Design review of a minibinder against a PqqD family protein from an Oscillospiraceae bacterium

Target sequence: MKLKYNFVMNKVADKTVAVAVGDDLANFGGFIKMNDTGAFIFGLLKKDITKEEIINAVMNEYEGVTKPEAEASVSEFLDQLKQSDVIE

Starting binder: DEEEEEEEEEEEDESSRRRKKRKFPKRFTLEIYFYYDSKSGELMNQLRRLSRRLEKKYERQKKRGKISEEEWLEEEGKPLIQPIKNFLKELESQ

The two are predicted to dock like this:
Amino acid sequence: MKLKYNFVMNKVADKTVAVAVGDDLANFGGFIKMNDTGAFIFGLLKKDITKEEIINAVMNEYEGVTKPEAEASVSEFLDQLKQSDVIE
Amino acid sequence: DEEEEEEEEEEEDESSRRRKKRKFPKRFTLEIYFYYDSKSGELMNQLRRLSRRLEKKYERQKKRGKISEEEWLEEEGKPLIQPIKNFLKELESQ
């Protein structure tokens, strides 16, 4: 799975802002604001990646998490992205 | 007068030096804003103009082997963020 659009991402204060560029800006008429943890997963989706690889990356980046917990949280976040139609 | 302060850059060396793991969050948050909510349309015009200019700059630099997509998005994409930052600031001041 992968993001449908090419996003420019930059920190604005304590958040990350993402906006589609070029022709994608015409197709995604909005921008995204995320916390740092959401931006971590969002950045992984810039390249084709599996859900399992995302979960493994979360387990490596964060402490105090079991694999089932990471699976649940990652699944919820990916569902939000799918509902917004920004994932292929 | 003090002088040189160079011996403090390794205060955290022991606790979180090589692998700074983050505390697992309660949620990964995402907020989406659509430009269609803007009445003037000026933000859209600015973003489209800047985006076209940045794409041409990226293509030239990529052909010359000067920039990867990651470098472009991190360094040359900042001009797209400023109009959005201004827009958000104006929304908060209402």

The structures and binding effects described here are computed estimates, and would need confirming by experiment.

The first trial is Y35V, and the call is that predicted binding is down. The binder's Tyr35 lies against the target's Gly29, Gly30 and Phe31, with a backbone hydrogen bond to Gly29. With valine, no reliable pose emerges. Glycines leave a flat surface, which a ring probably covers better than a short, branched side chain.

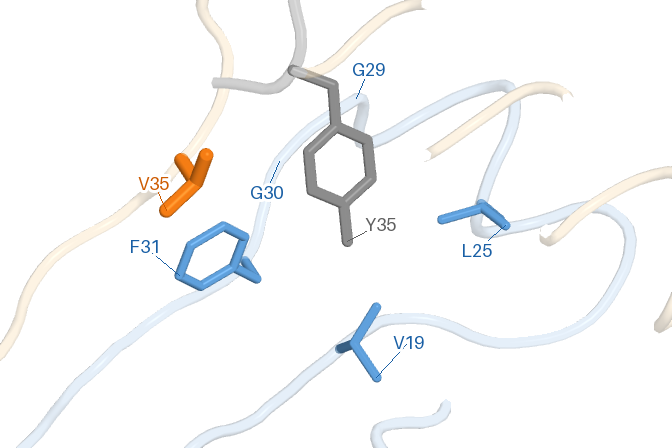
Y35V near the target's Gly29, Gly30 and Phe31, with the old side chain gray, the new one orange and target residues blue. Here and below, any dashes link polar atoms that lie close in one sampled model; a bond that most other predictions lack is treated as absent in the text.

Next is Y33I, which would seem to leave predicted affinity lower. Tyr33, on the binder's strand, pairs backbones with the target's Phe31, packs against Phe31 and Lys33, and hydrogen-bonds to Lys33. The variant cannot be placed with confidence. Isoleucine suits a strand, so the missing ring and hydroxyl are the likelier cause.

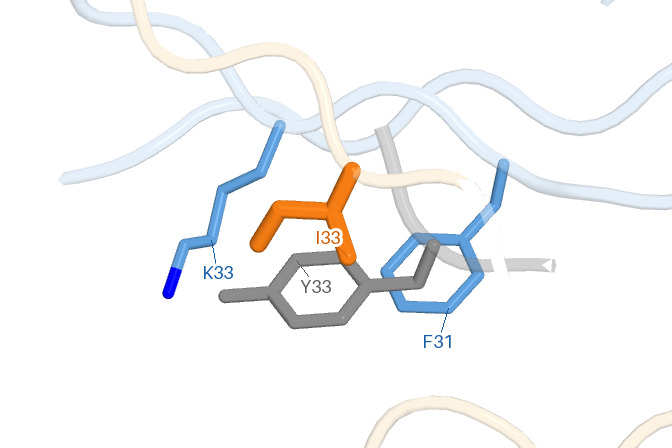
Y33I beside the target's Phe31 and Lys33.

For P79V, the summary is a predicted improvement, and it joins the incumbent, the best design so far. Neither residue makes steady contact from this spot in the binder's second helix. Elsewhere, the binder's Leu30 gains the target's Met34 and Leu47 gains Leu25, while Ile84 loses Val17. Removing proline may let the helix settle, though the contacts do not establish a cause.

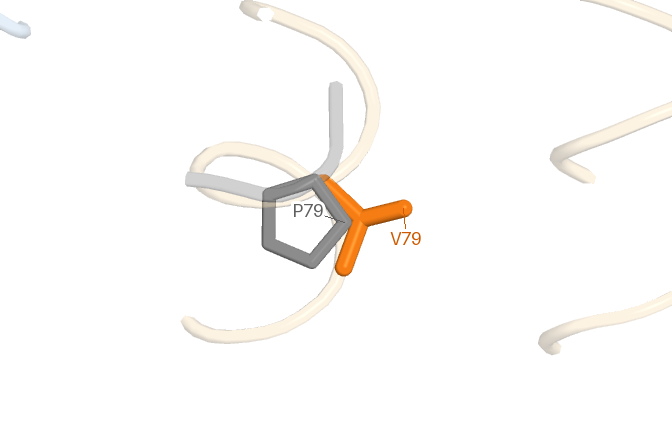
P79V, with no target residue close enough to draw.

With R22A, F28Y and L88Y, the binder is predicted to bind less readily. Alanine forfeits the Arg22 loop's salt bridges to the target's Asp36 and Glu61. Tyr28 moves from the target pocket around Thr37, Ile41 and Phe77 toward Glu76 and Gln80, while Tyr88 keeps leucine's contact with the target's Phe31. The lost charge pairing is a plausible cost, but is not isolated.

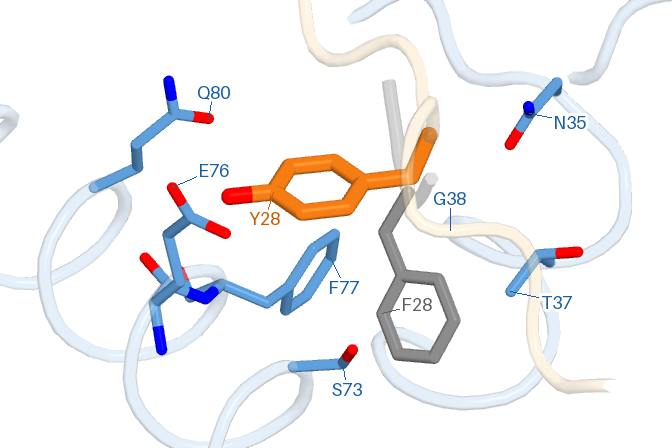
F28Y among the target's Thr37, Glu76, Phe77 and Gln80.

Carrying F24Y, L30Q and L88Q, the binder is expected to be far weaker than the incumbent. Its Phe24 normally rests on the target's Val58, Tyr62 and Val65, its Leu30 on Ile32, Met34, Phe77 and Leu81, and its Leu88 on Phe31. No dependable pose remains. Adding polar groups to all these greasy contacts at once is probably too costly.

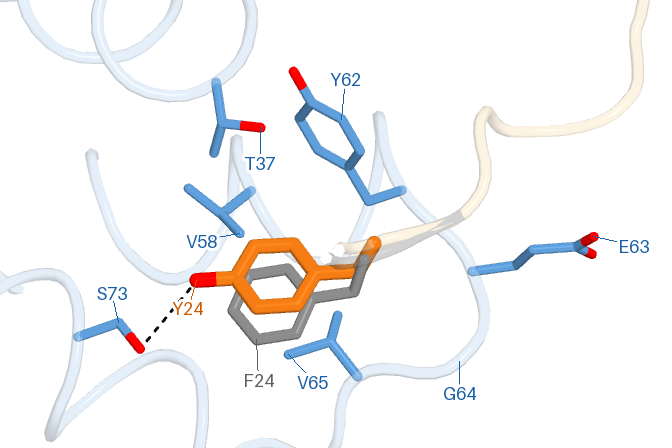
F24Y near the target's Val58, Tyr62 and Val65.

For F28Y alone, the call is that computed binding is about flat. Tyrosine keeps the target's Thr37 and Phe77 but gives up Gly38, Ile41 and Ser73. The incumbent stands, and the earlier setback involving F28Y probably owes something to the accompanying changes.

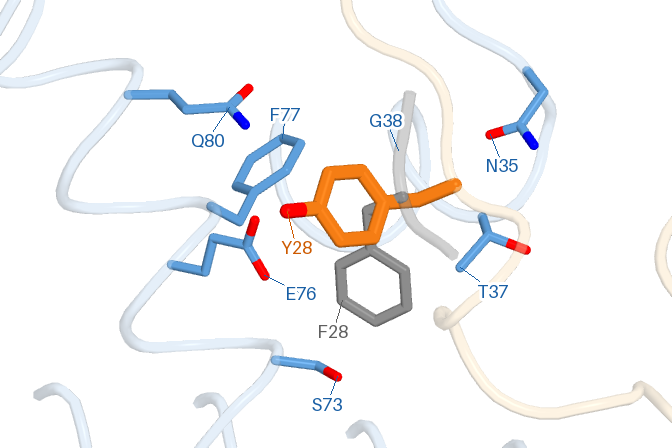
F28Y beside the target's Thr37, Gly38, Ser73 and Phe77.

Together, F24I, Y33M and L88W would seem to leave predicted affinity far lower. The model finds no convincing pose. The binder loses its ring against the target's Val58 and Tyr62, loses the tyrosine spanning Phe31 and Lys33, and adds bulk beside Phe31. Replacing Tyr33 was costly on its own and may contribute here.

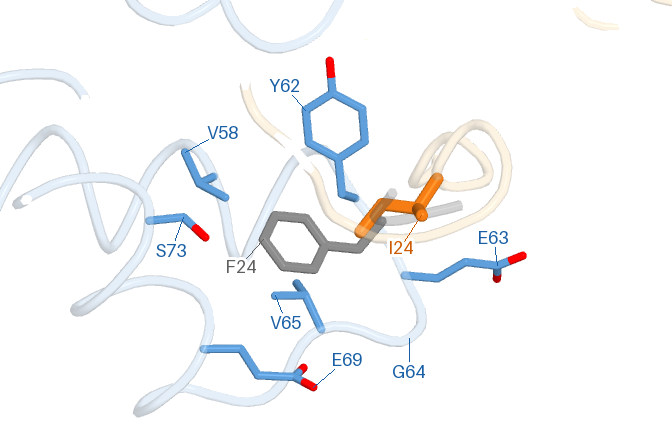
F24I near the target's Val58, Tyr62 and Val65.

The summary for G77F with I81D is a large predicted setback. On the binder's second helix, Gly77 just grazes the target's Val8, Asn10, Val19 and Val21, and Ile81 packs against Asn10, Val12 and Val17. The variant has no trustworthy pose. A ring may crowd this valine-rich face, and aspartate would put a charge against it.

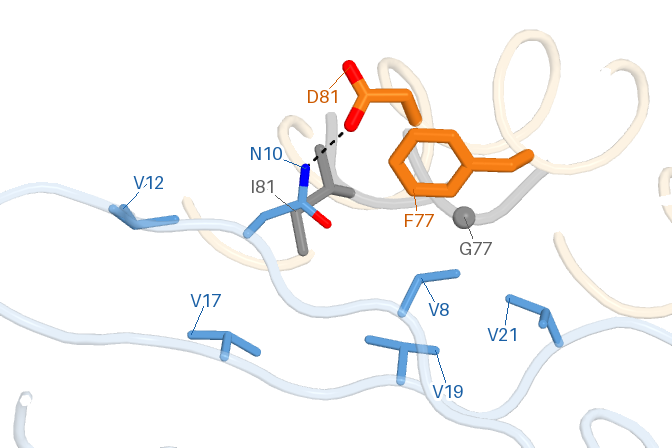
G77F and I81D facing the target's Val8, Asn10, Val12, Val17, Val19 and Val21.

With R19N and K85I, the binder is predicted to bind about as before, and neither change is kept. Its loop position 19 has no steady contact in either form. Ile85 touches the target's Val12 just as lysine does, suggesting that this contact needs hydrocarbon more than charge.

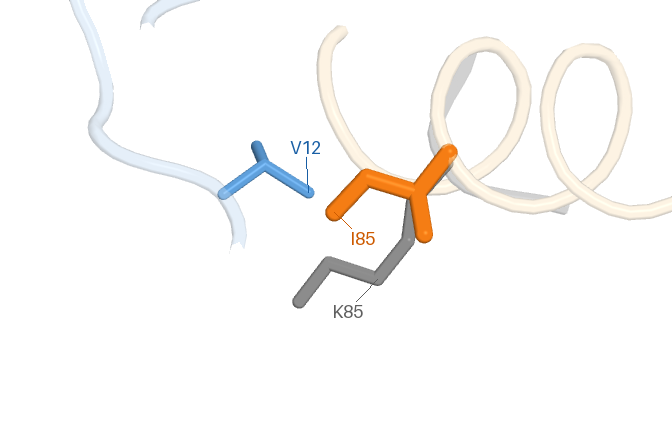
K85I beside the target's Val12.

Carrying F24M, L30S and R48I, the binder is expected to be little different from the incumbent, which stays. The pose shifts. Met24 retains only the target's Val65, but the binder's Phe28 picks up Val58, Tyr62 and Val65. Ser30 hydrogen-bonds to the target's Ser73, and Ile48, on the first helix, packs against Leu25 and Ala26. These gains may offset the smaller side chains at 24 and 30.

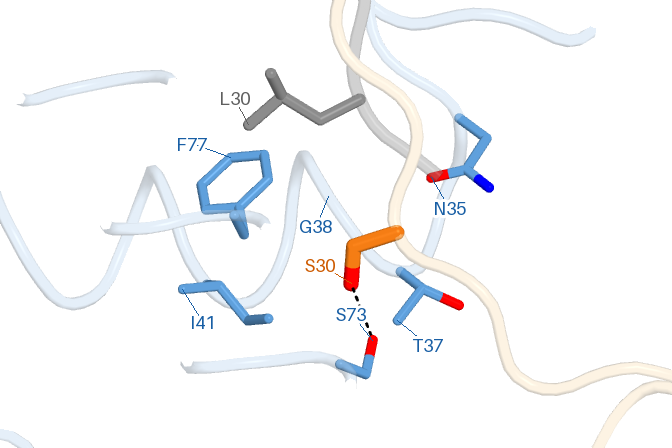
L30S near the target's Thr37, Ser73 and Phe77, with the old binder laid onto the new pose.

For L73W, E74K and L80I, all on the second helix, the call is that predicted binding is down. Trp73 adds the target's Val8 to leucine's contact with Val21, and position 74 stays peripheral. Ile80 loses leucine's packing on the target's Val19 and Leu25. That loss could outweigh the added contact, but the changes cannot be separated.

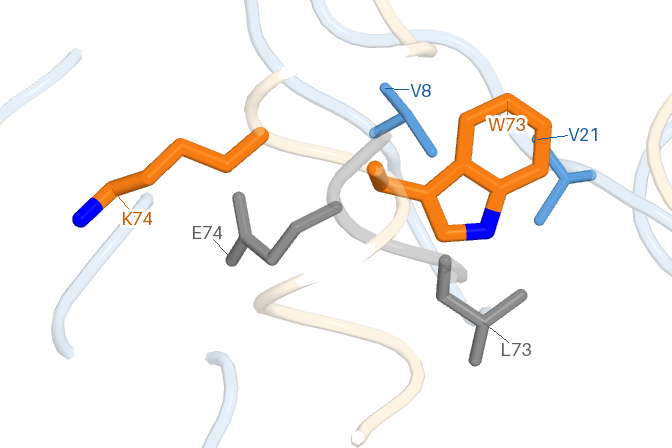
L73W and E74K near the target's Val8 and Val21.

F34W would seem to leave modelled affinity higher, and it enters the incumbent. On the binder's strand, Phe34 only brushes the target's Phe28, Gly29 and Gly30. Tryptophan packs against Phe28 and Gly29 and reaches Ser84, so the larger ring probably fills space that phenylalanine leaves open.

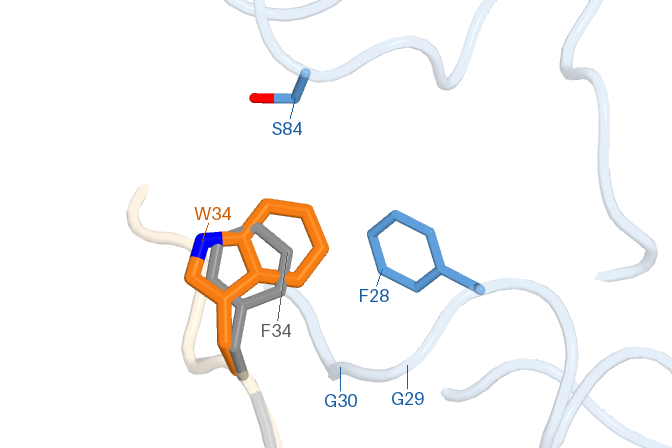
F34W beside the target's Phe28, Gly29, Gly30 and Ser84.

For R27I, T29M and M44Y, the summary is a predicted improvement, and all are carried forward. Ile27 loses arginine's backbone hydrogen bonds to the target's Asn35 and Thr37. Met29 keeps backbone pairing and packing with Asn35, without threonine's side-chain hydrogen bonds. Tyr44, on the first helix, keeps the target's Leu25 but drops Ala26. These contacts do not explain the gain.

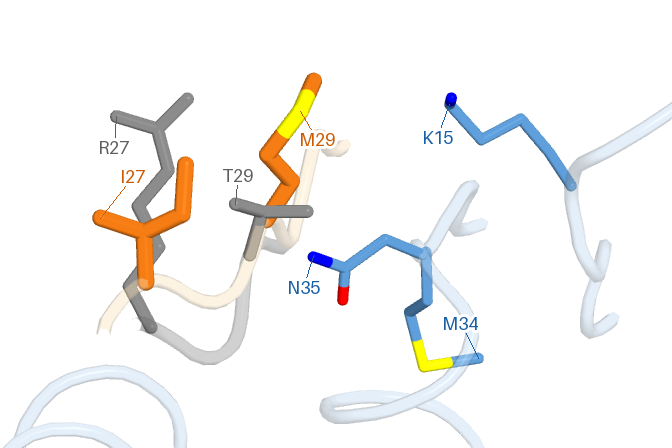
T29M and R27I near the target's Met34 and Asn35.

With G77E and K85R, the binder is predicted to bind far less readily. Arg85 keeps the target's Val12, while Glu77 meets Met9. Nearby, the binder's Leu73 loses the target's Val21, and its Glu76 loses a hydrogen bond to Gly22. A side chain at 77 may push the helix off the target, which also fits the G77F trial, though neither isolates it.

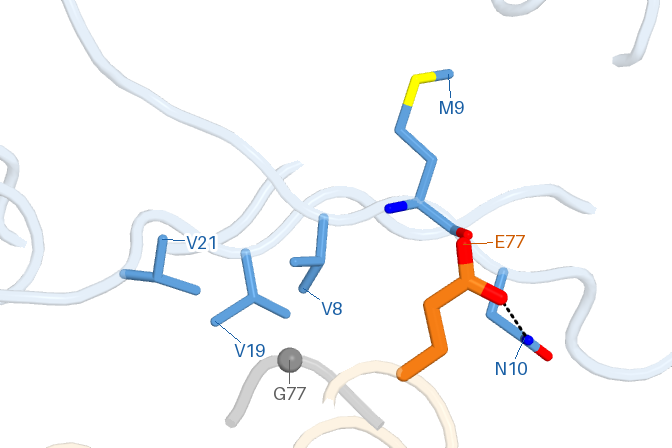
G77E near the target's Val8, Met9, Asn10, Val19 and Val21.

Carrying K21R and F28K, the binder is expected to be stronger than the incumbent, and replaces it. Arg21 forms a salt bridge with the target's Asp36. Lys28 leaves the pocket that phenylalanine occupied, and the binder's Met29 moves onto the target's Thr37 and Ile41. The binder's Phe24 gains Ala70, although the loop loses backbone bonds to Glu61 and Glu63. The salt bridge, the repacking or both may be responsible.

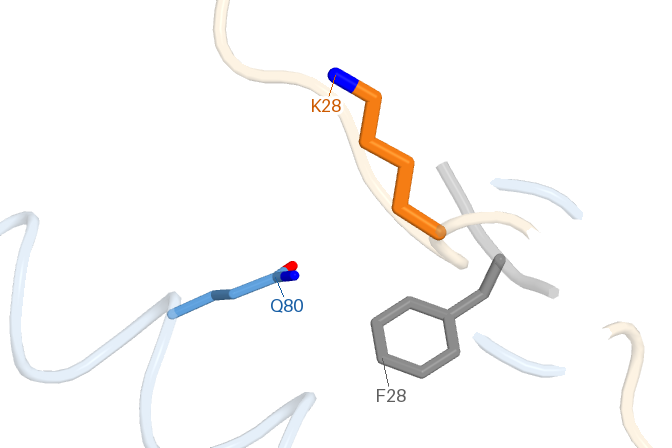
F28K near the target's Gln80, with the old binder laid onto the new pose.

For E4D with Y33E, the call is that computed binding is sharply down. Binder position 4 makes no steady contact either way. Glu33 forms a salt bridge with the target's Lys33, but its backbone pairing moves there from Phe31, and the binder's Met29 loses its pairing with Asn35. Charge appears to be a poor substitute for a ring that helps hold the strand in register.

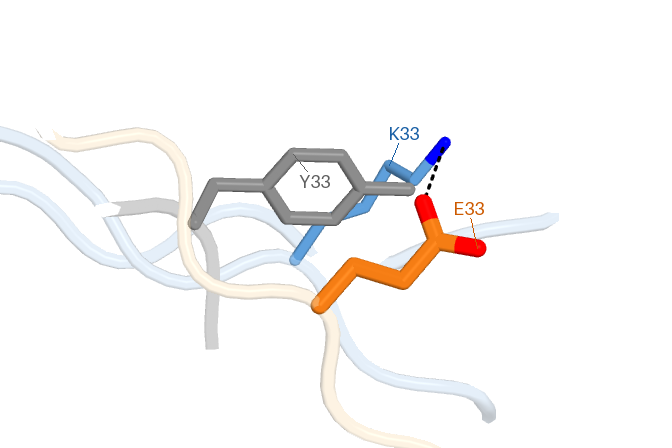
Y33E beside the target's Lys33, with the old binder laid onto the new pose.

The best design overall combines P79V, F34W, R27I, T29M, M44Y, K21R and F28K. It has a confidently modelled interface and is predicted to bind far better than the starting binder.

Final binder: DEEEEEEEEEEEDESSRRRKRRKFPKIKMLEIYWYYDSKSGELYNQLRRLSRRLEKKYERQKKRGKISEEEWLEEEGKVLIQPIKNFLKELESQ

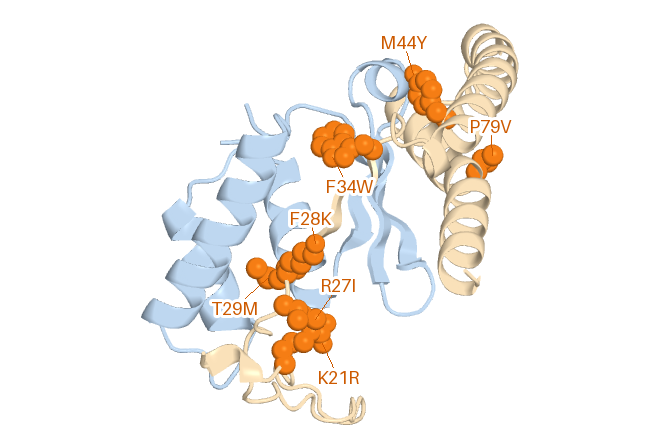
The whole final complex, with the target pale blue, the binder pale orange and the side chains that differ from the start as orange spheres.

The predictions favor a binder strand paired along the target's Gly29 to Asn35, with aromatic side chains at its end: Tyr33 across the target's Phe31 and Lys33, Trp34 against Phe28 and Ser84, and Tyr35 over the glycines. These positions have the clearest single-change evidence.

They also favor hydrophobic cover for the target's helices, with the binder's Phe24 on Val58, Tyr62 and Val65, Met29 in the pocket by Ile41 and Phe77, and Leu30 on Phe77 and Leu81. This region can repack, so filling it seems to matter more than which residue does so. An arginine at binder position 21 suits the target's Asp36.

On the binder's second helix, the models favor glycine at 77, valine over proline at 79, and nonpolar side chains at 81, 84 and 88 facing the target's valines and Phe31. They argue against removing the rings at 33 or 35 and, from combined changes only, against bulk at 77, charge at 81, or making several hydrophobic contacts polar at once.